# Substitutions in a minibinder against S-phase kinase-associated protein 1

The target was S-phase kinase-associated protein 1 from *Ditylenchus destructor*.

Target sequence: MDSNGNTQKIIPCRTGDDVLFDVPFDIISQAGTFHQMYRDLQLDAEDADSFEFPMPAINGDIFKEVIRFCEQRRGSPEPVIEREPPAMTVKWFVFNEFEQQFLKSKSMNELSEIWVAARYLDVKSLDLFISQEIAARLVEVLGDDQKVRDLLGEPDDLTEEEKDKIRKENIWLKYC

Starting binder sequence: MKKKSKEFVLLRIEALSFYVSPEVSEILKSAMNIIQSTPPEEQRKKIFLLIEIISKLANKILKKFFKKKRR

All structures and binding outcomes described here were computed, not measured.

## Leu49Ala and Lys64Arg

Introduced into the starting binder, Leu49Ala and Lys64Arg were predicted to be neutral for binding. In helix 3, the smaller Ala49 gave up the target's Ile166 but kept Asn170 and Leu173 and reached Trp172. Arg64 only grazed target Ala87, against which the lysine had rested. A new contact between binder Ala31 and target Trp172 may have helped offset the losses. Neither substitution was kept.

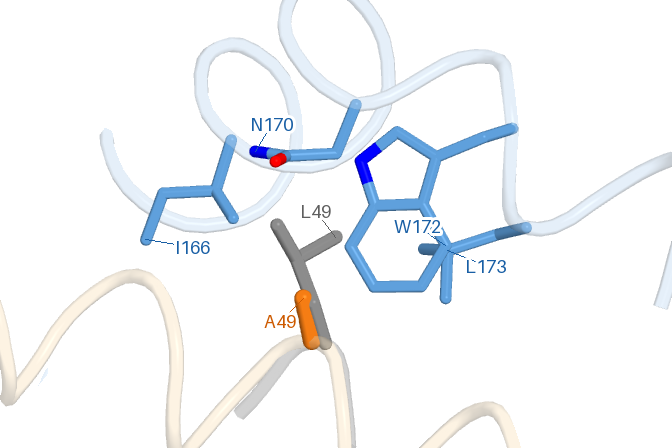
Leu49Ala, with the old side chain gray, the new one orange, and target Ile166, Asn170, Trp172 and Leu173 blue. Each close-up shows one of several predicted models, with close polar atoms joined by dashes; some don't hold up in repeat predictions, and the text doesn't count them.

## Ile27Val

Carrying Ile27Val, the modelled complex appeared as stable as the running best. Ile27, in helix 2, had only brushed target Cys176, so there was probably little to lose when the shorter valine fell out of contact. Isoleucine stayed.

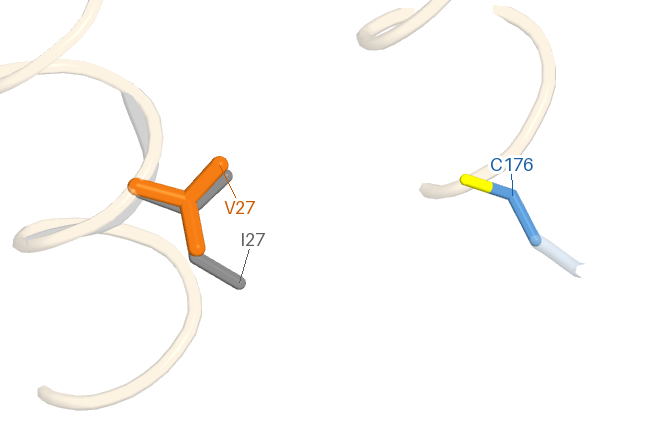
Ile27Val beside target Cys176.

## Lys56Glu

The Lys56Glu variant was expected to bind about as well as the running best. Reversing this charge in helix 3 exchanged packing against target Leu173 for a salt bridge with target Lys174, apparently an even trade. The substitution was not kept.

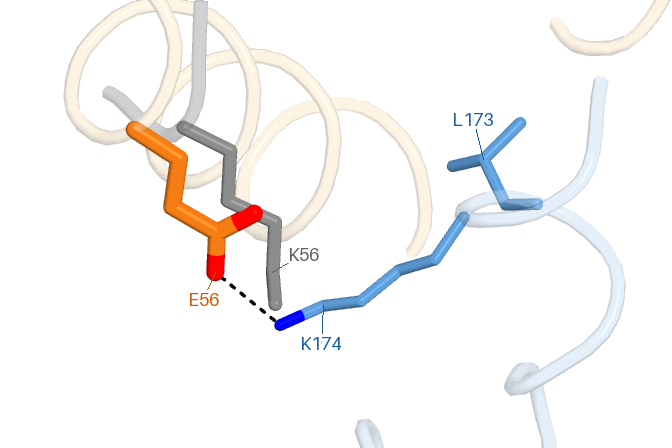
Lys56Glu with target Leu173 and Lys174.

## Tyr19Phe and Val20Tyr

The binder bearing Tyr19Phe and Val20Tyr was predicted to stick to the target worse than the running best. In helix 1, Phe19 preserved the ring's packing but lost hydrogen bonds to the target's Ser131 and Leu128 backbone. In the adjoining loop, Tyr20 added bulk while only skimming target Arg83, Thr89 and Leu142. Helix 3 also lost contacts with target Glu84, Val139 and Leu142. This design alone could not separate the two substitutions, and it was set aside.

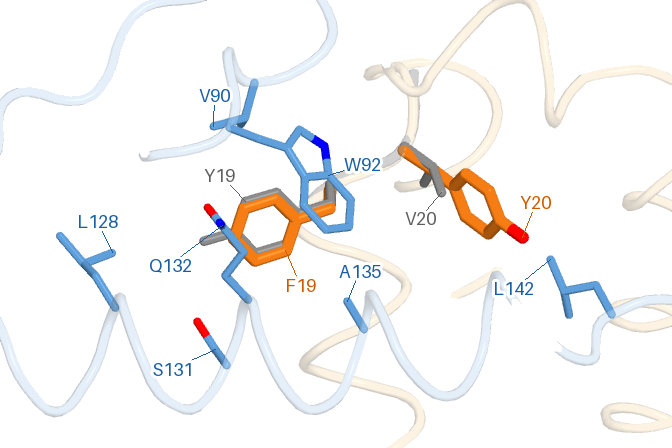
Tyr19Phe and Val20Tyr among target Val90, Trp92, Leu128, Ser131 and Leu142.

## Phe65Arg and Lys68Gln

Together, Phe65Arg and Lys68Gln were a neutral change for predicted binding. Late in helix 3, Phe65 had lain against target Trp92 and Val139, and Lys68 had formed a salt bridge with target Glu84. Neither replacement held a steady contact, suggesting that this end contributed little as it was then arranged. Neither was kept.

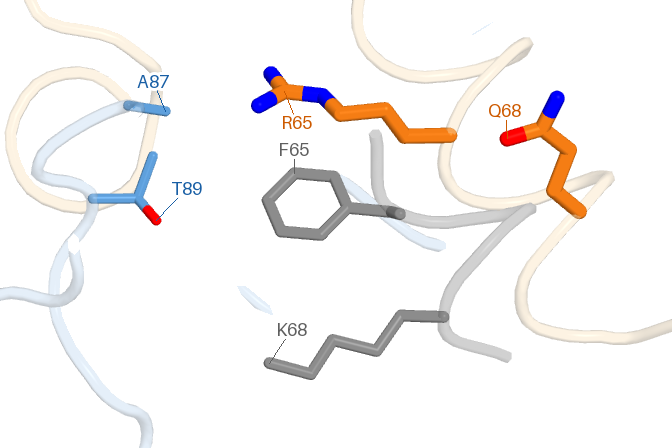
Phe65Arg and Lys68Gln near target Ala87 and Thr89, with the old binder laid onto the new pose.

## Met1Leu and Glu14Gln

With Met1Leu and Glu14Gln, the computed complex looked as stable as the running best. Binder position 1 had no lasting target contact either way. In helix 1, Gln14 replaced a salt bridge to target Arg119 with a hydrogen bond, so an uncharged polar partner seemed sufficient. The starting binder remained the running best.

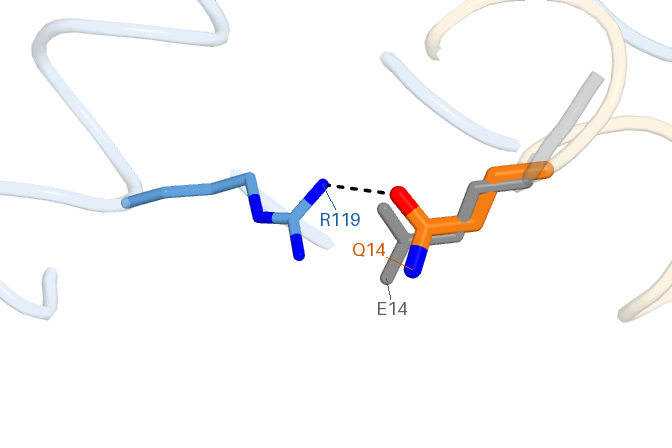
Glu14Gln with target Arg119.

## Tyr19Phe

The Tyr19Phe variant was expected to bind more tightly than the running best, and took its place. The ring still sat against target Val90, Trp92, Ser131, Gln132 and Ala135, without tyrosine's hydrogen bonds to Ser131 and the Leu128 backbone. Burying a hydroxyl costs its interactions with water, and those bonds may not have repaid that cost. The result also pointed to Val20Tyr as the liability in the earlier pair.

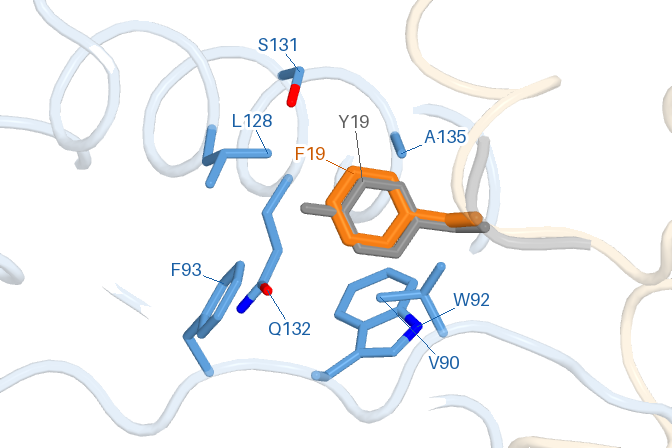
Tyr19Phe among target Val90, Trp92, Phe93, Leu128, Ser131, Gln132 and Ala135.

## Val9Ile and Lys67Asn

Bearing Val9Ile and Lys67Asn, the binder was predicted to hold the target better than the running best. In helix 1, the longer Ile9 shifted from target Leu152 to Gly153, whose backbone gained a hydrogen bond from binder Ser5. Binder Arg44 also engaged the same target loop at Glu154 and Pro155. Position 67, in helix 3, made no steady contact before or after, so the visible changes lay nearer Ile9, though neither substitution was tested alone. Both were carried forward.

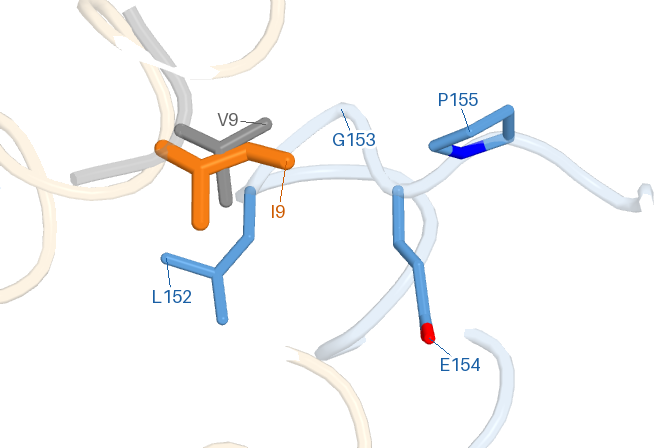
Val9Ile beside target Leu152, Gly153, Glu154 and Pro155.

## Leu16Pro

Introduced into this binder, Leu16Pro was a large setback for predicted binding. Proline sat against target Ala135 and Leu138, which leucine had only grazed, so the local contacts did not explain the drop. Proline lacks the backbone amide hydrogen that a helix uses, and probably strained helix 1 close to binder Ala15 and Phe19. It was dropped.

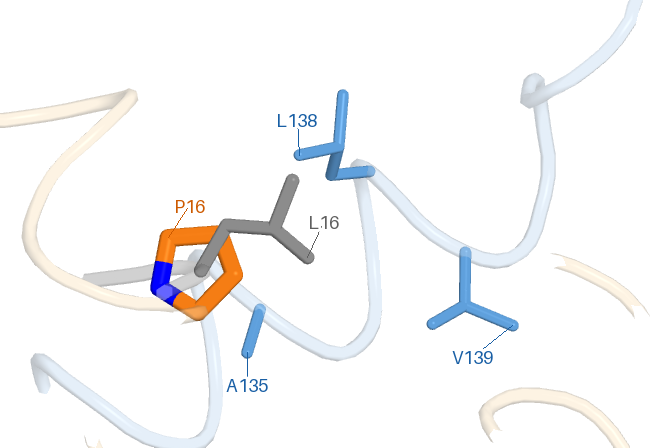
Leu16Pro with target Ala135, Leu138 and Val139.

## Val20Ile and Lys56Glu

Carrying Val20Ile and Lys56Glu, the modelled complex appeared about as stable as the running best. Ile20 stayed at the margin, just reaching target Thr89. Glu56 lost lysine's packing against target Leu173 and Cys176 and its hydrogen bond to the Leu173 backbone, this time without forming a salt bridge. Lys56 again seemed dispensable, but neither substitution was kept.

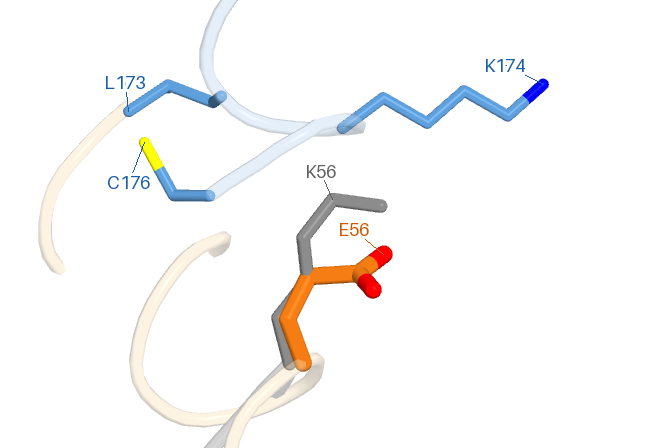
Lys56Glu near target Leu173, Lys174 and Cys176.

## Leu11Ser and Arg44Lys

The variant with Leu11Ser and Arg44Lys was expected to bind less tightly than the running best. Ser11, in helix 1, still met target Trp115 but offered its ring less nonpolar surface. Lys44, in helix 3, kept the salt bridges to target Glu154 and Asp157 while losing arginine's packing along that loop and its hydrogen bond to the Pro155 backbone. Either change could have been responsible, and both were discarded.

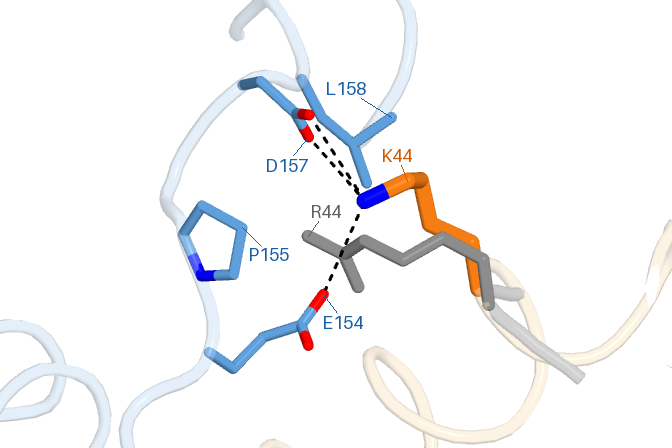
Arg44Lys with target Glu154, Pro155, Asp157 and Leu158.

## Phe8Lys and Ile9Tyr

The binder bearing Phe8Lys and Ile9Tyr was predicted to stick less well than the running best. In helix 1, Phe8 had covered target Asn109, Ser112 and Glu113, whereas lysine only brushed Asn109. Tyr9 moved from target Gly153 to Leu152 and Glu154, and binder Arg12 lost its hydrogen bond to the Leu152 backbone. Lost aromatic packing, crowding by the tyrosine, or both may have hurt. The pair was dropped.

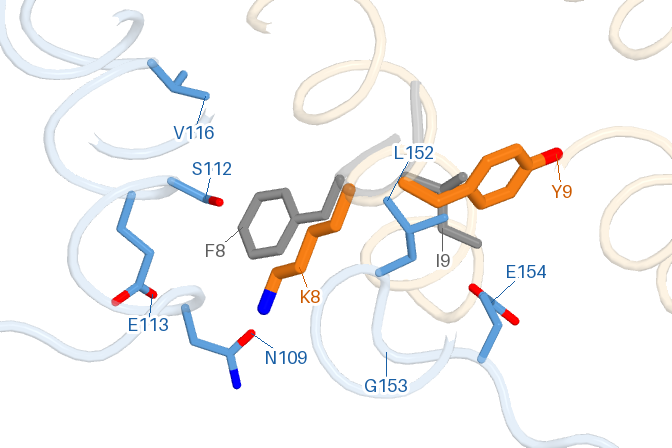
Phe8Lys and Ile9Tyr with target Asn109, Ser112, Glu113, Leu152, Gly153 and Glu154.

## Ile13Trp

Ile13Trp was computed to be a severe setback for binding. Both side chains reached from helix 1 to target Leu152, but with tryptophan, binder Ser5 lost its bond to target Gly153 and binder Arg44 its packing against target Glu154. The bulky ring may have disturbed the fit along this loop, although these changes hardly explained so large an effect. Isoleucine stayed.

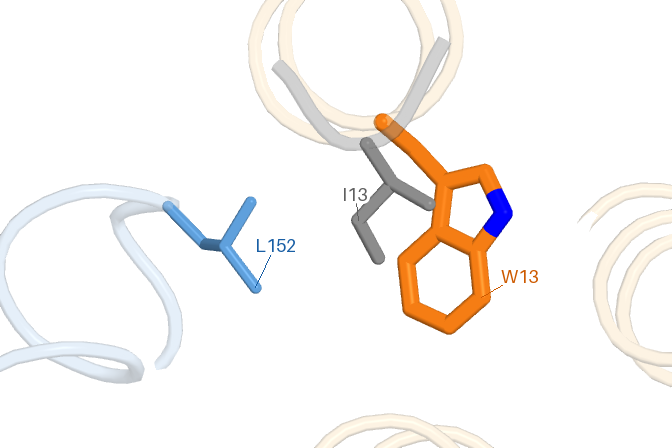
Ile13Trp against target Leu152.

## Phe48Tyr and Leu49Ile

With Phe48Tyr and Leu49Ile, the predicted complex seemed as stable as the running best. In helix 3, Tyr48 remained against target Leu158, Lys163 and Ile166, reached Arg149, and exchanged packing against Arg167 for a hydrogen bond. Ile49 kept all of leucine's partners. This patch apparently accepted conservative changes without rewarding them, and neither was kept.

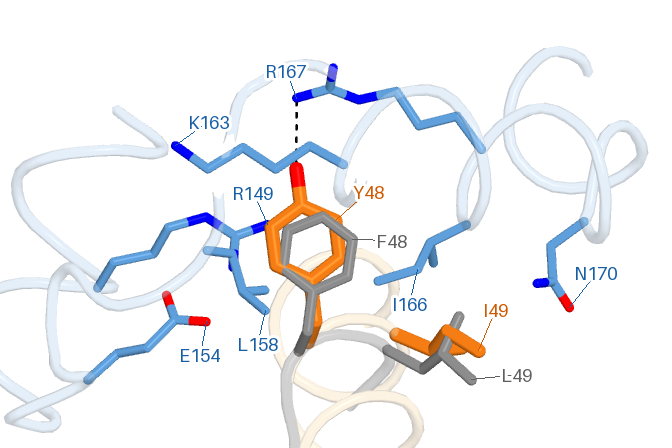
Phe48Tyr and Leu49Ile among target Arg149, Leu158, Lys163, Ile166, Arg167 and Asn170.

## Arg12Phe and Ile53Thr

The variant with Arg12Phe and Ile53Thr was expected to bind more weakly than the running best. In helix 1, Phe12 preserved packing against target Met108, Ile134 and Leu152. It could not replace arginine's hydrogen bonds to target Asn109 and Ser112 or to the backbones of Met108, Leu151 and Leu152. In helix 3, the smaller, more polar Thr53 gave up close contact with target Trp172 and Leu173. Either loss was a plausible cause, and the design was set aside.

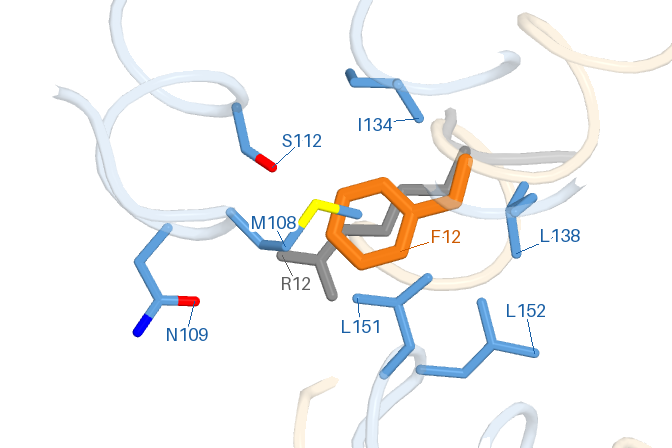
Arg12Phe among target Met108, Asn109, Ser112, Ile134, Leu151 and Leu152.

## Lys64Asp and Lys68Gly

Bearing Lys64Asp and Lys68Gly, the binder was predicted to stick to the target better than the running best. Lys64 had rested on target Ala87, whereas Asp64 met Thr89 through packing and a backbone hydrogen bond. Gly68 traded the salt bridge with target Glu84 for a backbone-to-backbone hydrogen bond with Trp92, and binder Phe65 also gained a backbone hydrogen bond with that residue. Glycine's flexibility may have let the end of helix 3 settle along this target loop, but neither substitution was isolated. Both were carried forward.

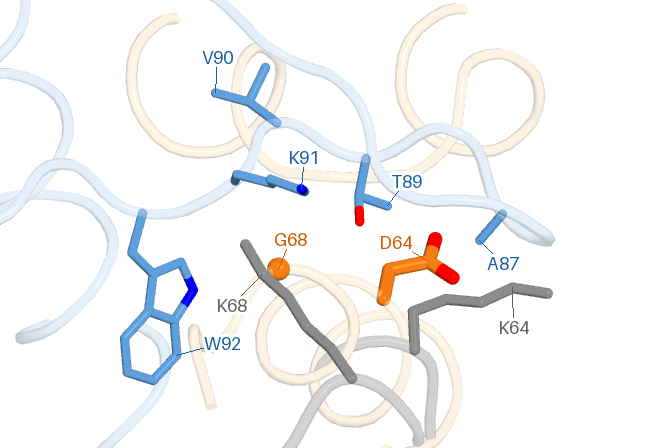
Lys64Asp and Lys68Gly with target Ala87, Thr89, Val90, Lys91 and Trp92, with the old binder laid onto the new pose.

## The final design

The overall best design combined Val9Ile, Tyr19Phe, Lys64Asp, Lys67Asn and Lys68Gly. It was predicted to bind far better than the starting binder, and its interface was modelled with confidence.

Final binder sequence: MKKKSKEFILLRIEALSFFVSPEVSEILKSAMNIIQSTPPEEQRKKIFLLIEIISKLANKILKDFFNGKRR

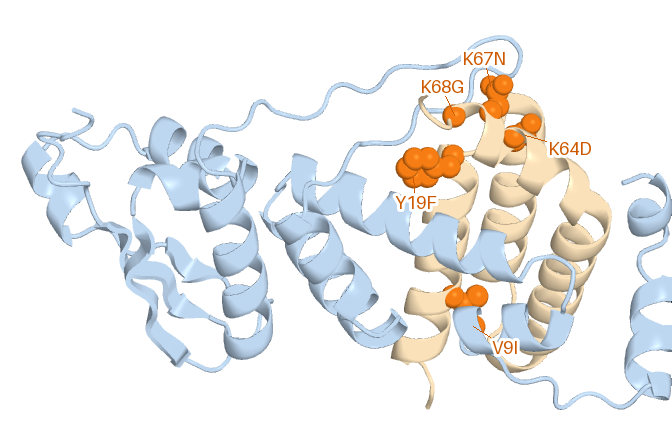
The whole final complex, with the target pale blue, the binder pale orange and the side chains that differ from the start as orange spheres.

## What the predictions favored

Binder helices 1 and 3 carried the interface. The clearest preference was for phenylalanine over tyrosine at binder position 19, facing target Val90, Ser131 and Ala135. Paired substitutions gave less direct support for an aromatic residue at 8, isoleucine at 9, a nonpolar residue at 11 against target Trp115, and arginine at 12 to hydrogen-bond with the target backbone. Position 14 accepted glutamate or glutamine opposite target Arg119.

On helix 3, the favored design kept Arg44 against target Asp157, an aromatic ring at 48, and nonpolar residues at 49 and 53 toward target Leu173. Positions 49 and 56 were tolerant. At the far end, the predictions favored Asp64 with Gly68, an arrangement with backbone hydrogen bonds to target Trp92 in which binder Asn67 also bonded to target Glu84 and Thr89.

The predictions argued most strongly against proline at binder position 16 and tryptophan at 13, and also against tyrosine at 20 beside Phe19. Extra bulk or an added polar contact was no guarantee of better predicted binding, and the favored designs preserved the close fit of helix 1.